How does a small protein get a grip on a surface that is partly oily and partly charged? The site considered here, on a SecDF P1 head subdomain domain-containing protein from Paracoccus, mixes hydrophobic side chains and strand backbone with polar loops. A binder has to cover the oily parts without crowding them, and replace the water it strips from the polar ones.

The target sequence is: MSLIRPIIAGAMTLLALVSPAMAETLNLRVTGGQISDSGDTLNVELARQSQRDFATFTQLHVGQRMAIMLDDKVLISPMLRGPIFASSGQLSLPLLLSPEEVVALRDRLGSGKLFLRVTAPAQ

The starting binder is a nanobody: DVQLQESGGGLVQAGGSLRLSCAASGSLSSFALVGWWRQAPGKEREFVARILRGRNIKLADSVKGRFTISIDSAENTLALQMNRLKPEDTAVYYCFAIQVLKYWGQGTQVTVSS

Structure prediction before any mutation:
């Protein structure tokens, strides 16, 4: 008595074949740094392992856009045209923070507990 | 690697004008921050002017109203127009740029005679 409606089994199969794009994430440990007098530039010193990890990460992701983040805020998102070697152990990053946020960040810079997050598309 | 080269320095009388240029090996629009610093003999390096994210301009108080910073996209150069120059503006002027690393030019001498 009831009509059997075609089940959308093909839609389930198609959904099983679609994988979401994944991001690769690298955490960089900051060992020290300073904020420029204007409050516009963050200069950080990276832990030695983080210097090596950053060079490797940028080499693996040449041709992709990466983001460098402080907490959940993107500081910069460059296209990678080659590996980045921070030979001095230092990165320089733009800031757009309130004066209160700048004061708080200065307190964190010497703590050894500040991390930058780097993301790029997974392969 | 990024290379920056300053030009346009020289000797000028007080009240005169100079225009400095900074050429970059990569597109200046790709940098988050570009600008100028200067260092006079026996003094620490001093901030002059910068452009943040292509539009947010800041000038040092000592040069406001006399200096103008701009990007010439057609020439891919950063410019510093310096008007009403004073002897205290005498310094080596350095271009700088920031993306993930900080880059400096080699400097150009500006001498202002009284």
């Amino acid at each position: 008595m009831s009509l059997i409606r075609p089940i959308i089994a093909g839609a389930m199969t198609l959904l099983a074949l679609v994988s979401p794009a994944m991001a690769e994430t690298l955490n960089l440990r900051v060992t020290g740094g300073q904020i420029s007098d204007s409050g516009d530039t963050l200069n950080v010193e990276l832990a030695r392992q983080s210097q090596r990890d950053f060079a490797t990460f940028t080499q693996l992701h040449v041709g992709q856009r990466m983001a460098i983040m402080l907490d959940d805020k993107v500081l910069i998102s460059p296209m990678l045209r080659g590996p980045i070697f921070a030979s001095s152990g230092q990165l320089s990053l733009p800031l757009l923070l309130s004066p209160e946020e700048v004061v708080a960040l200065r307190d964190r810079l010497g703590s050894g507990k500040l991390f930058l997050r780097v993301t790029a598309p997974a392969q | 690697d990024v290379q920056l080269q300053e030009s346009g320095g020289g000797l000028v009388q007080a009240g005169g004008s100079l225009r400095l240029s900074c050429a970059a090996s990569g597109s200046l629009s790709s940098f988050a921050l570009v600008g100028w610093w200067r260092q006079a003999p026996g003094k620490e390096r001093e901030f002059v002017a910068r452009i943040l994210r292509g539009r947010n301009i800041k000038l040092a108080d000592s040069v406001k109203g006399r200096f103008t910073i701009s990007i010439d996209s057609a020439e891919n150069t950063l410019a510093l127009q310096m008007n009403r120059l004073k002897p205290e503006d005498t310094a080596v002027y350095y271009c700088f740029a920031i993306q993930v690393l900080k880059y400096w030019g080699q400097g150009t001498q500006v001498t202002v005679s009284s």

Both chains are numbered sequentially, with no antibody numbering scheme. All structures and binding effects here come from computation, and none has been measured. Each round makes substitutions in the current lead, which at first is the starting nanobody.

Binder L33, in CDR1, only grazes target D40 and T41. Is L33G predicted to bind at least as well as the current lead?

No, it falls far short, and the model cannot place it reliably on the target. So light a contact hardly explains the loss. Leucine may help shape its own loop, which glycine would leave more flexible.

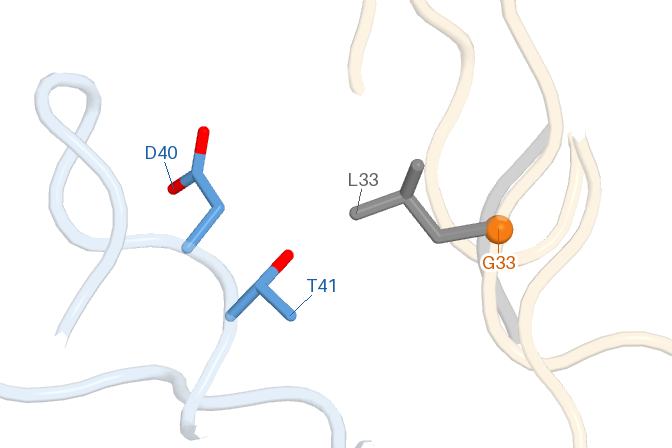
L33G, laid onto the earlier pose beside target D40 and T41, with the old side chain gray, the new residue orange and the target's residues blue. Throughout, dashed lines are the polar contacts of just the one model drawn; only those that persist from model to model count as bonds in the text.

Binder V100, in CDR3, nestles among target F54, I68, I84 and L91 and makes a backbone hydrogen bond with target S92. If V100Y is paired with L33P, at the position skimming target D40 and T41, does predicted binding go down?

Yes, it drops sharply, and no dependable pose emerges. Tyrosine may be too bulky for the hydrophobic pocket, or proline may distort the backbone, but this round cannot separate the two.

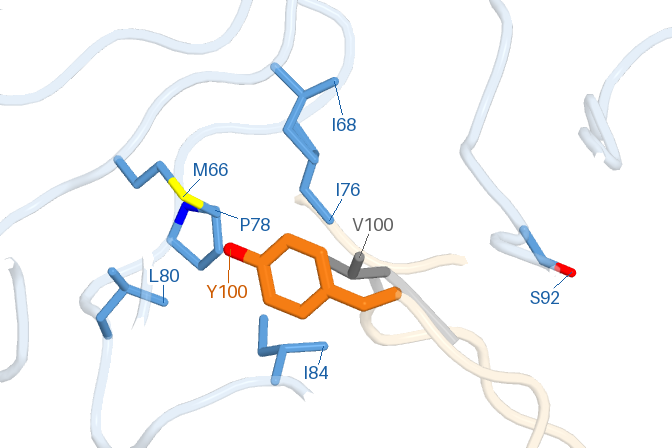
V100Y amid target M66, I68, I76, P78, I84 and S92.

Binder R53, in CDR2, hydrogen-bonds to the backbone of target L75, while I98, in CDR3, rests on target T41 and S92. Would R53S with I98T be expected to raise or lower binding?

Lower it, most likely, and the pose becomes uncertain. Both replacements are smaller and polar, so lost reach at 53 or lost hydrophobic surface at 98 could be responsible.

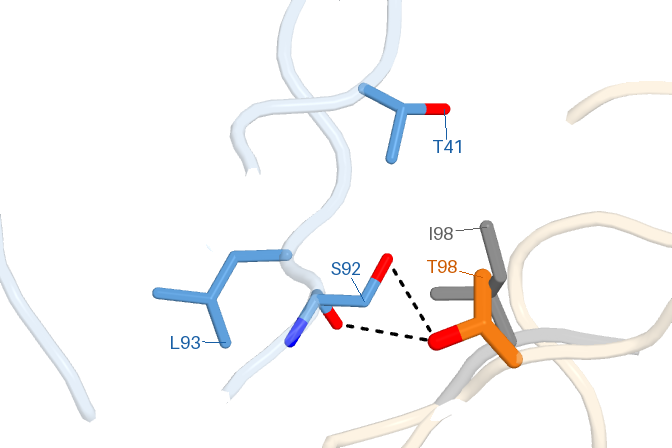
I98T near target T41, S92 and L93.

In CDR2, binder R50 lies against target D40 and forms a salt bridge with it, and L52 brushes target D40, P94 and L95. Does R50K with L52V hold its own against the current lead?

No, predicted binding is much weaker, with no trustworthy pose to inspect. The pair keeps a positive charge and a hydrophobic side chain, but shortens both. Either substitution, or their combination, may upset the fit.

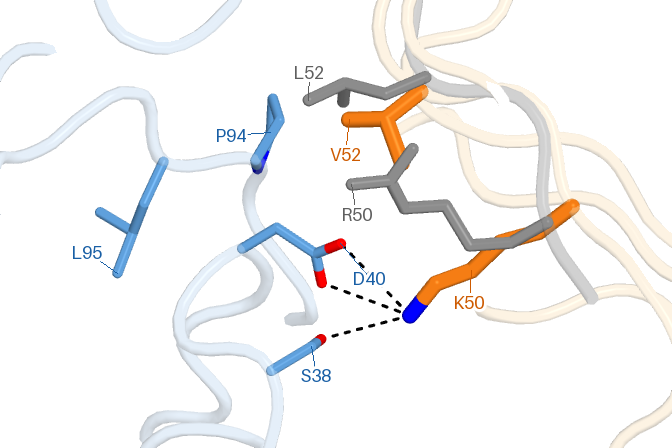
R50K and L52V beside target S38, D40, P94 and L95.

Suppose R53Y alone replaces the binder arginine that bonds to the backbone of target L75. Does modelled binding go down?

No, it goes up, and this variant becomes the current lead. Y53 keeps the hydrogen bond and also lies against target P94 and L96, while binder I98 gains contact with target L93. The likely advantage is a ring that covers nonpolar surface while still offering a polar tip.

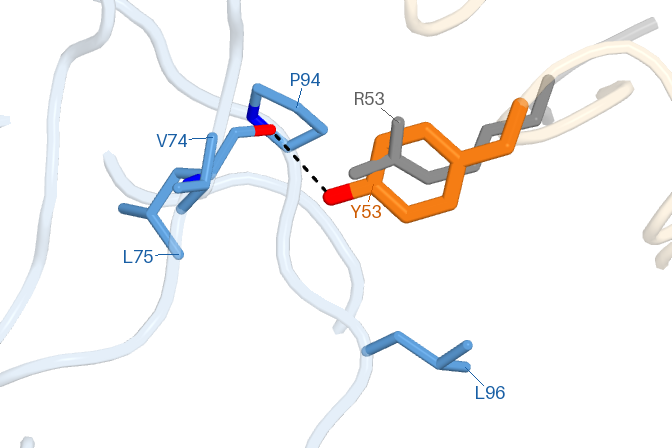
R53Y among target V74, L75, P94 and L96.

Binder L33 now leans on target D40, and N56, in CDR2, just reaches target L96. Which way would L33I with N56D be expected to move binding?

Upward, most likely, so both substitutions are carried forward. I33 touches target P94 as well as D40, and D56 has no lasting target contact. Binder A32 loses contact with target I76, as does I98 with target L93. Isoleucine's branching may suit the surface beside the proline, though the gain belongs to the pair.

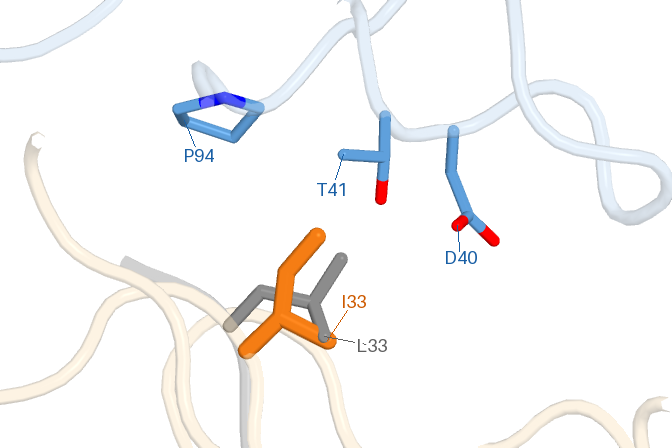
L33I next to target D40, T41 and P94.

Binder R50 holds its salt bridge to target D40, and Y53 bonds to the backbone of target L75 and touches target L96. Can R50V with Y53F match the current lead?

No, it is predicted to bind far more weakly, and its placement is unresolved. Valine cannot pair with a charge and phenylalanine has no hydroxyl, so either missing polar group could matter.

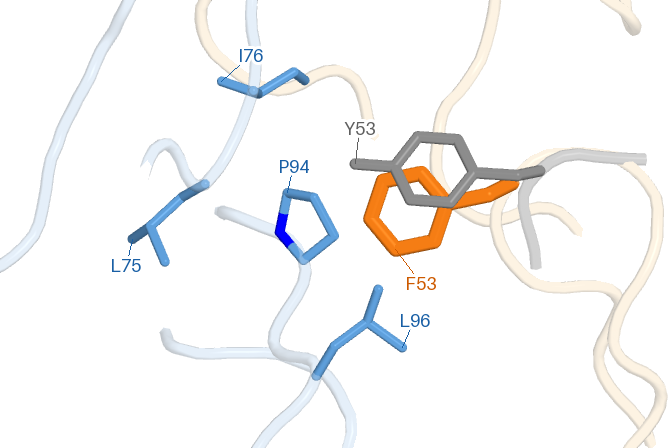
Y53F, laid onto the earlier pose near target L75, I76, P94 and L96.

Binder S30, in CDR1, has no persistent contact with the target, whereas R50 pairs with target D40. If S30D and R50K go in together, does predicted binding fall?

No, it rises, and both join the current lead. D30 forms a salt bridge with target R81, while K50 keeps the bridge to target D40 and hydrogen-bonds to target S38. Binder L52 settles against target D40, and binder L101 against target L91. Binder F47 and K58 lose their contacts with target S38, and Y53 its bond to target L75.

Better charge pairing is a plausible reason, though neither substitution is tested alone. Lysine can evidently work at 50, which casts suspicion on L52V in the earlier pairing, although the surrounding sequence has also changed.

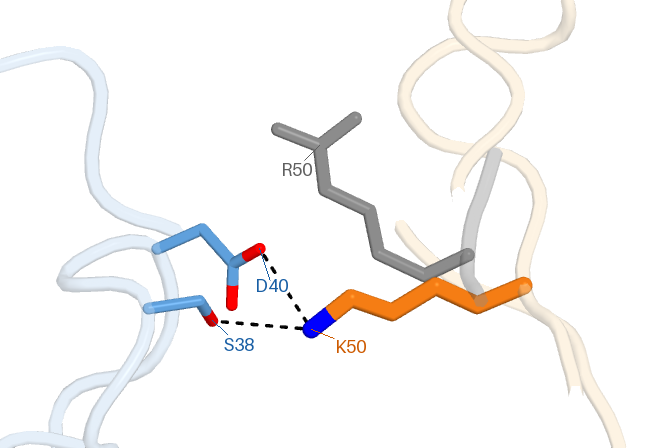
R50K facing target S38 and D40.

Binder I33 sits against target P94, and G54, in CDR2, makes no regular target contact. Should I33S with G54S raise or lower predicted binding?

Lower it, and by a lot. Neither serine holds on to the target. Binder D30 gains a salt bridge with target R65 and Y53 meets target I76, but K50, Q99 and L101 lose their contacts with target S38, I76 and L91, respectively. Lost packing at 33 or a less accommodating backbone at 54 may have shifted the interface.

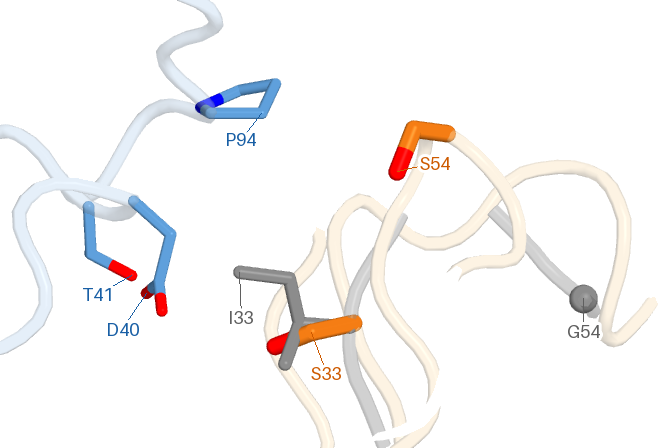
I33S and G54S, shown with target D40, T41 and P94.

Binder L101, in CDR3, covers target I84, A86 and L91. Does L101Y come up to the standard of the current lead?

No, its predicted binding is far poorer, and the model settles on no convincing pose. A rigid ring with a hydroxyl may fit this nonpolar patch less well than leucine's branched tip.

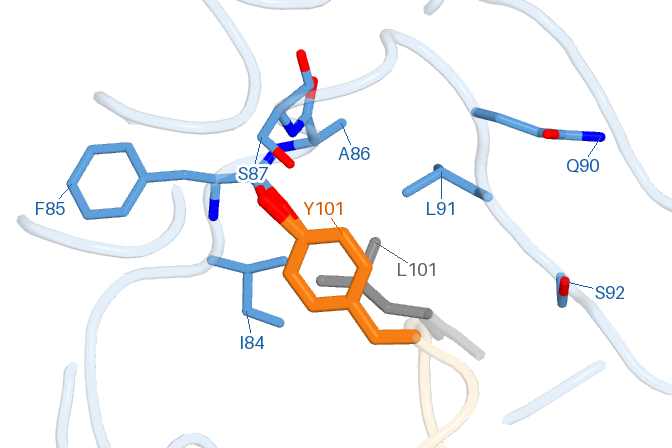
L101Y near target I84, A86, Q90 and L91.

What if L101W replaces the same binder leucine, over target I84, A86 and L91? Does computed binding go down?

Yes, steeply, again without a reliable pose. Together with the tyrosine result, this suggests that the patch has little room for a large aromatic side chain.

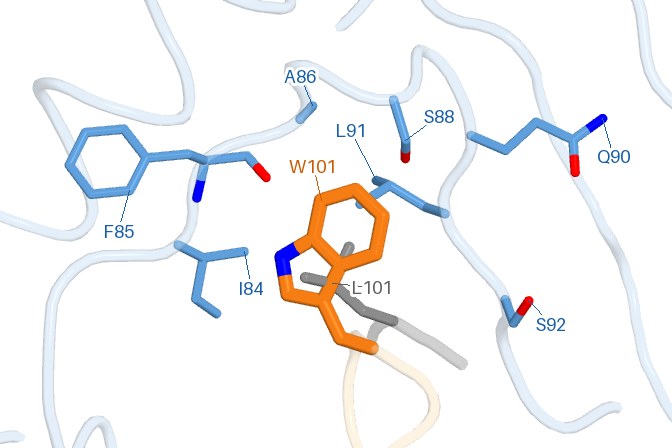
L101W near target I84, A86, Q90 and L91.

Binder V100 still fills the pocket of target F54, I68, I84 and L91, with its backbone bonded to target S92. Would V100T be expected to strengthen or weaken binding?

Weaken it, most likely. T100 keeps the backbone bond and touches target I68, I84 and L93, but lets go of F54 and L91. Threonine has nearly valine's shape, so the probable cost is a hydroxyl buried in oily surroundings.

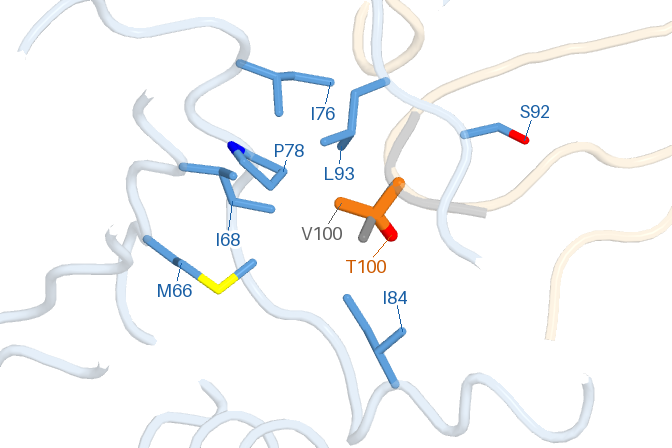
V100T among target I68, I84, S92 and L93.

Binder K50 hydrogen-bonds to target S38 and pairs with the charge of target D40. Is K50N predicted to do at least as well as the current lead?

No, it falls well behind. N50 hydrogen-bonds to target D40, but the salt bridge and its bond to S38 are gone. Binder L52 moves from target D40 to L96, K58 regains a bond to the target S38 backbone, and L101 loses target L91. A short, neutral amide appears a poor stand-in for a long, positive side chain.

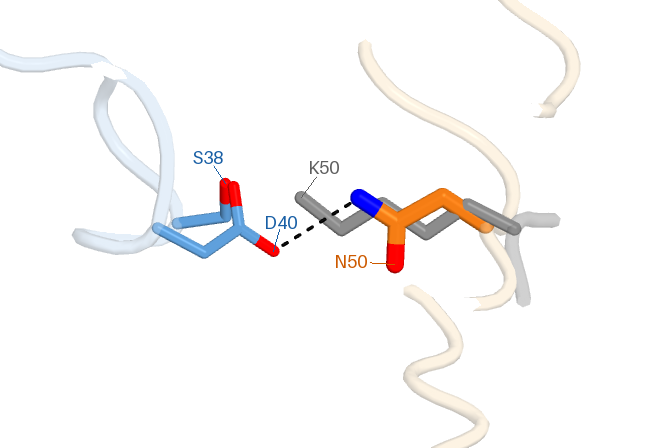
K50N facing target S38 and D40.

With V100L at the binder position that contacts target F54, I68, I84, L91 and the S92 backbone, does predicted binding drop?

Yes, heavily. L100 retains the backbone bond and target F54 and I68, but loses I84 and L91. Its binder neighbours Q99 and L101 come away from target I76 and L91, respectively. Leucine is longer and branches farther out, so the pocket seems to select for shape as well as hydrophobicity.

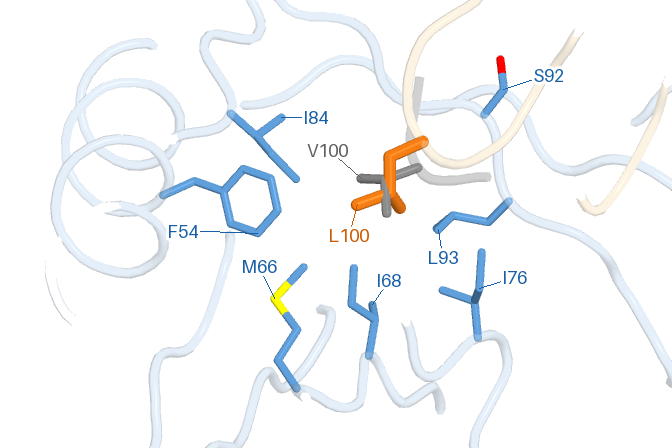
V100L among target F54, I68, I84 and S92.

Binder V100 occupies that same pocket, with L101 alongside on target I84, A86 and L91. Would V100I with L101R be expected to raise or lower binding?

Lower it considerably. I100 keeps the backbone bond and target F54, I68 and L91, trading I84 for P78. R101 only skims target I84, F85, Q90 and S92. Putting a charge on a nonpolar patch is the more obvious suspect, but isoleucine is not tested alone.

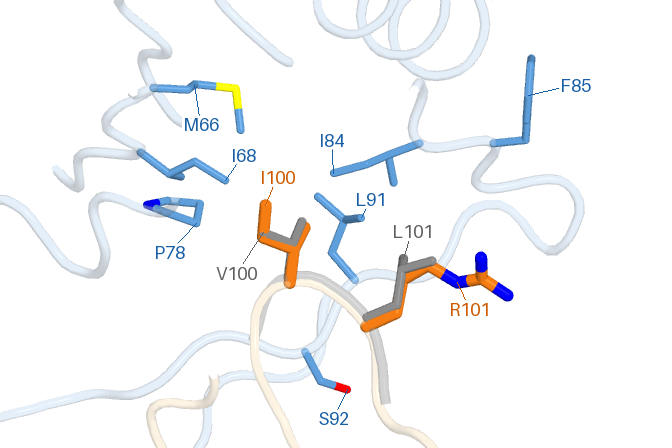
V100I and L101R, with target I68, P78, I84, F85, L91 and S92.

Binder I33 rests against target P94. Does I33R keep pace with the current lead?

No, predicted binding falls a long way and the pose is undetermined. Although the acidic target D40 is nearby, arginine may be too long and polar for a position that suits compact hydrophobic packing.

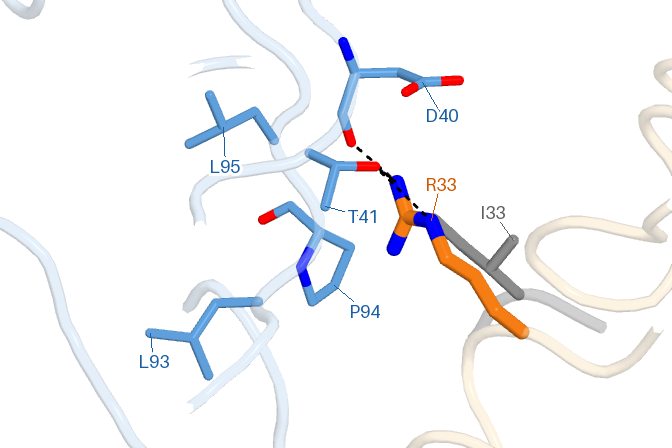
I33R near target D40, T41 and P94.

Binder Y53 lies across target P94 and L96. If Y53G removes its side chain, does modelled binding go down?

Yes, it drops. G53 makes no sustained contact, and binder L101 loses target L91. The current lead already lacks the hydrogen bond to target L75, so the loss points to the value of the ring's packing, though glycine may also loosen the loop.

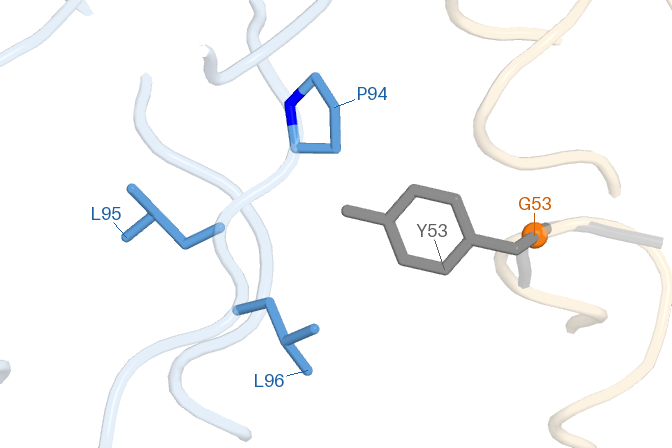
Y53G beside target P94, L95 and L96.

Which design comes out best overall, and what does this target want?

The best carries S30D, L33I, R50K, R53Y and N56D. It is predicted to bind far better than the starting nanobody, with moderate confidence in the modelled interface.

Its sequence is: DVQLQESGGGLVQAGGSLRLSCAASGSLSDFAIVGWWRQAPGKEREFVAKILYGRDIKLADSVKGRFTISIDSAENTLALQMNRLKPEDTAVYYCFAIQVLKYWGQGTQVTVSS

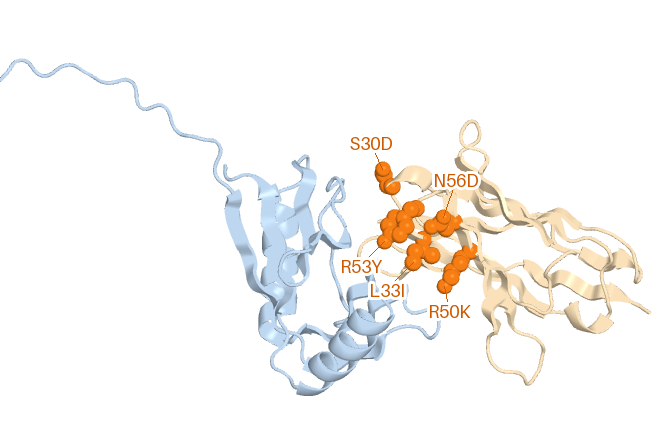
The whole final complex, with the target pale blue, the binder pale orange and the side chains that differ from the start as orange spheres.

The predictions favor a snug, aliphatic CDR3 at the centre. Binder V100 fills the pocket of target F54, I68, I84 and L91 while bonding to the S92 backbone, and L101 covers target I84, A86 and L91. Around them, binder I98 and K102 rest on target S92, and Q99 on target I76 and P78.

Nearby, they favor hydrophobic cover for target P94, supplied by binder A32, I33 and the ring of Y53, which also reaches target L96. On the polar loops they favor opposite charges: a long, positive side chain at binder 50 for target D40, and possibly an aspartate at binder 30 for target R81, although that substitution is only seen with a partner.

They weigh against a hydroxyl or a longer side chain at binder 100, large aromatic rings at 101, glycine or arginine at 33, losing the charge at 50, and removing the ring at 53.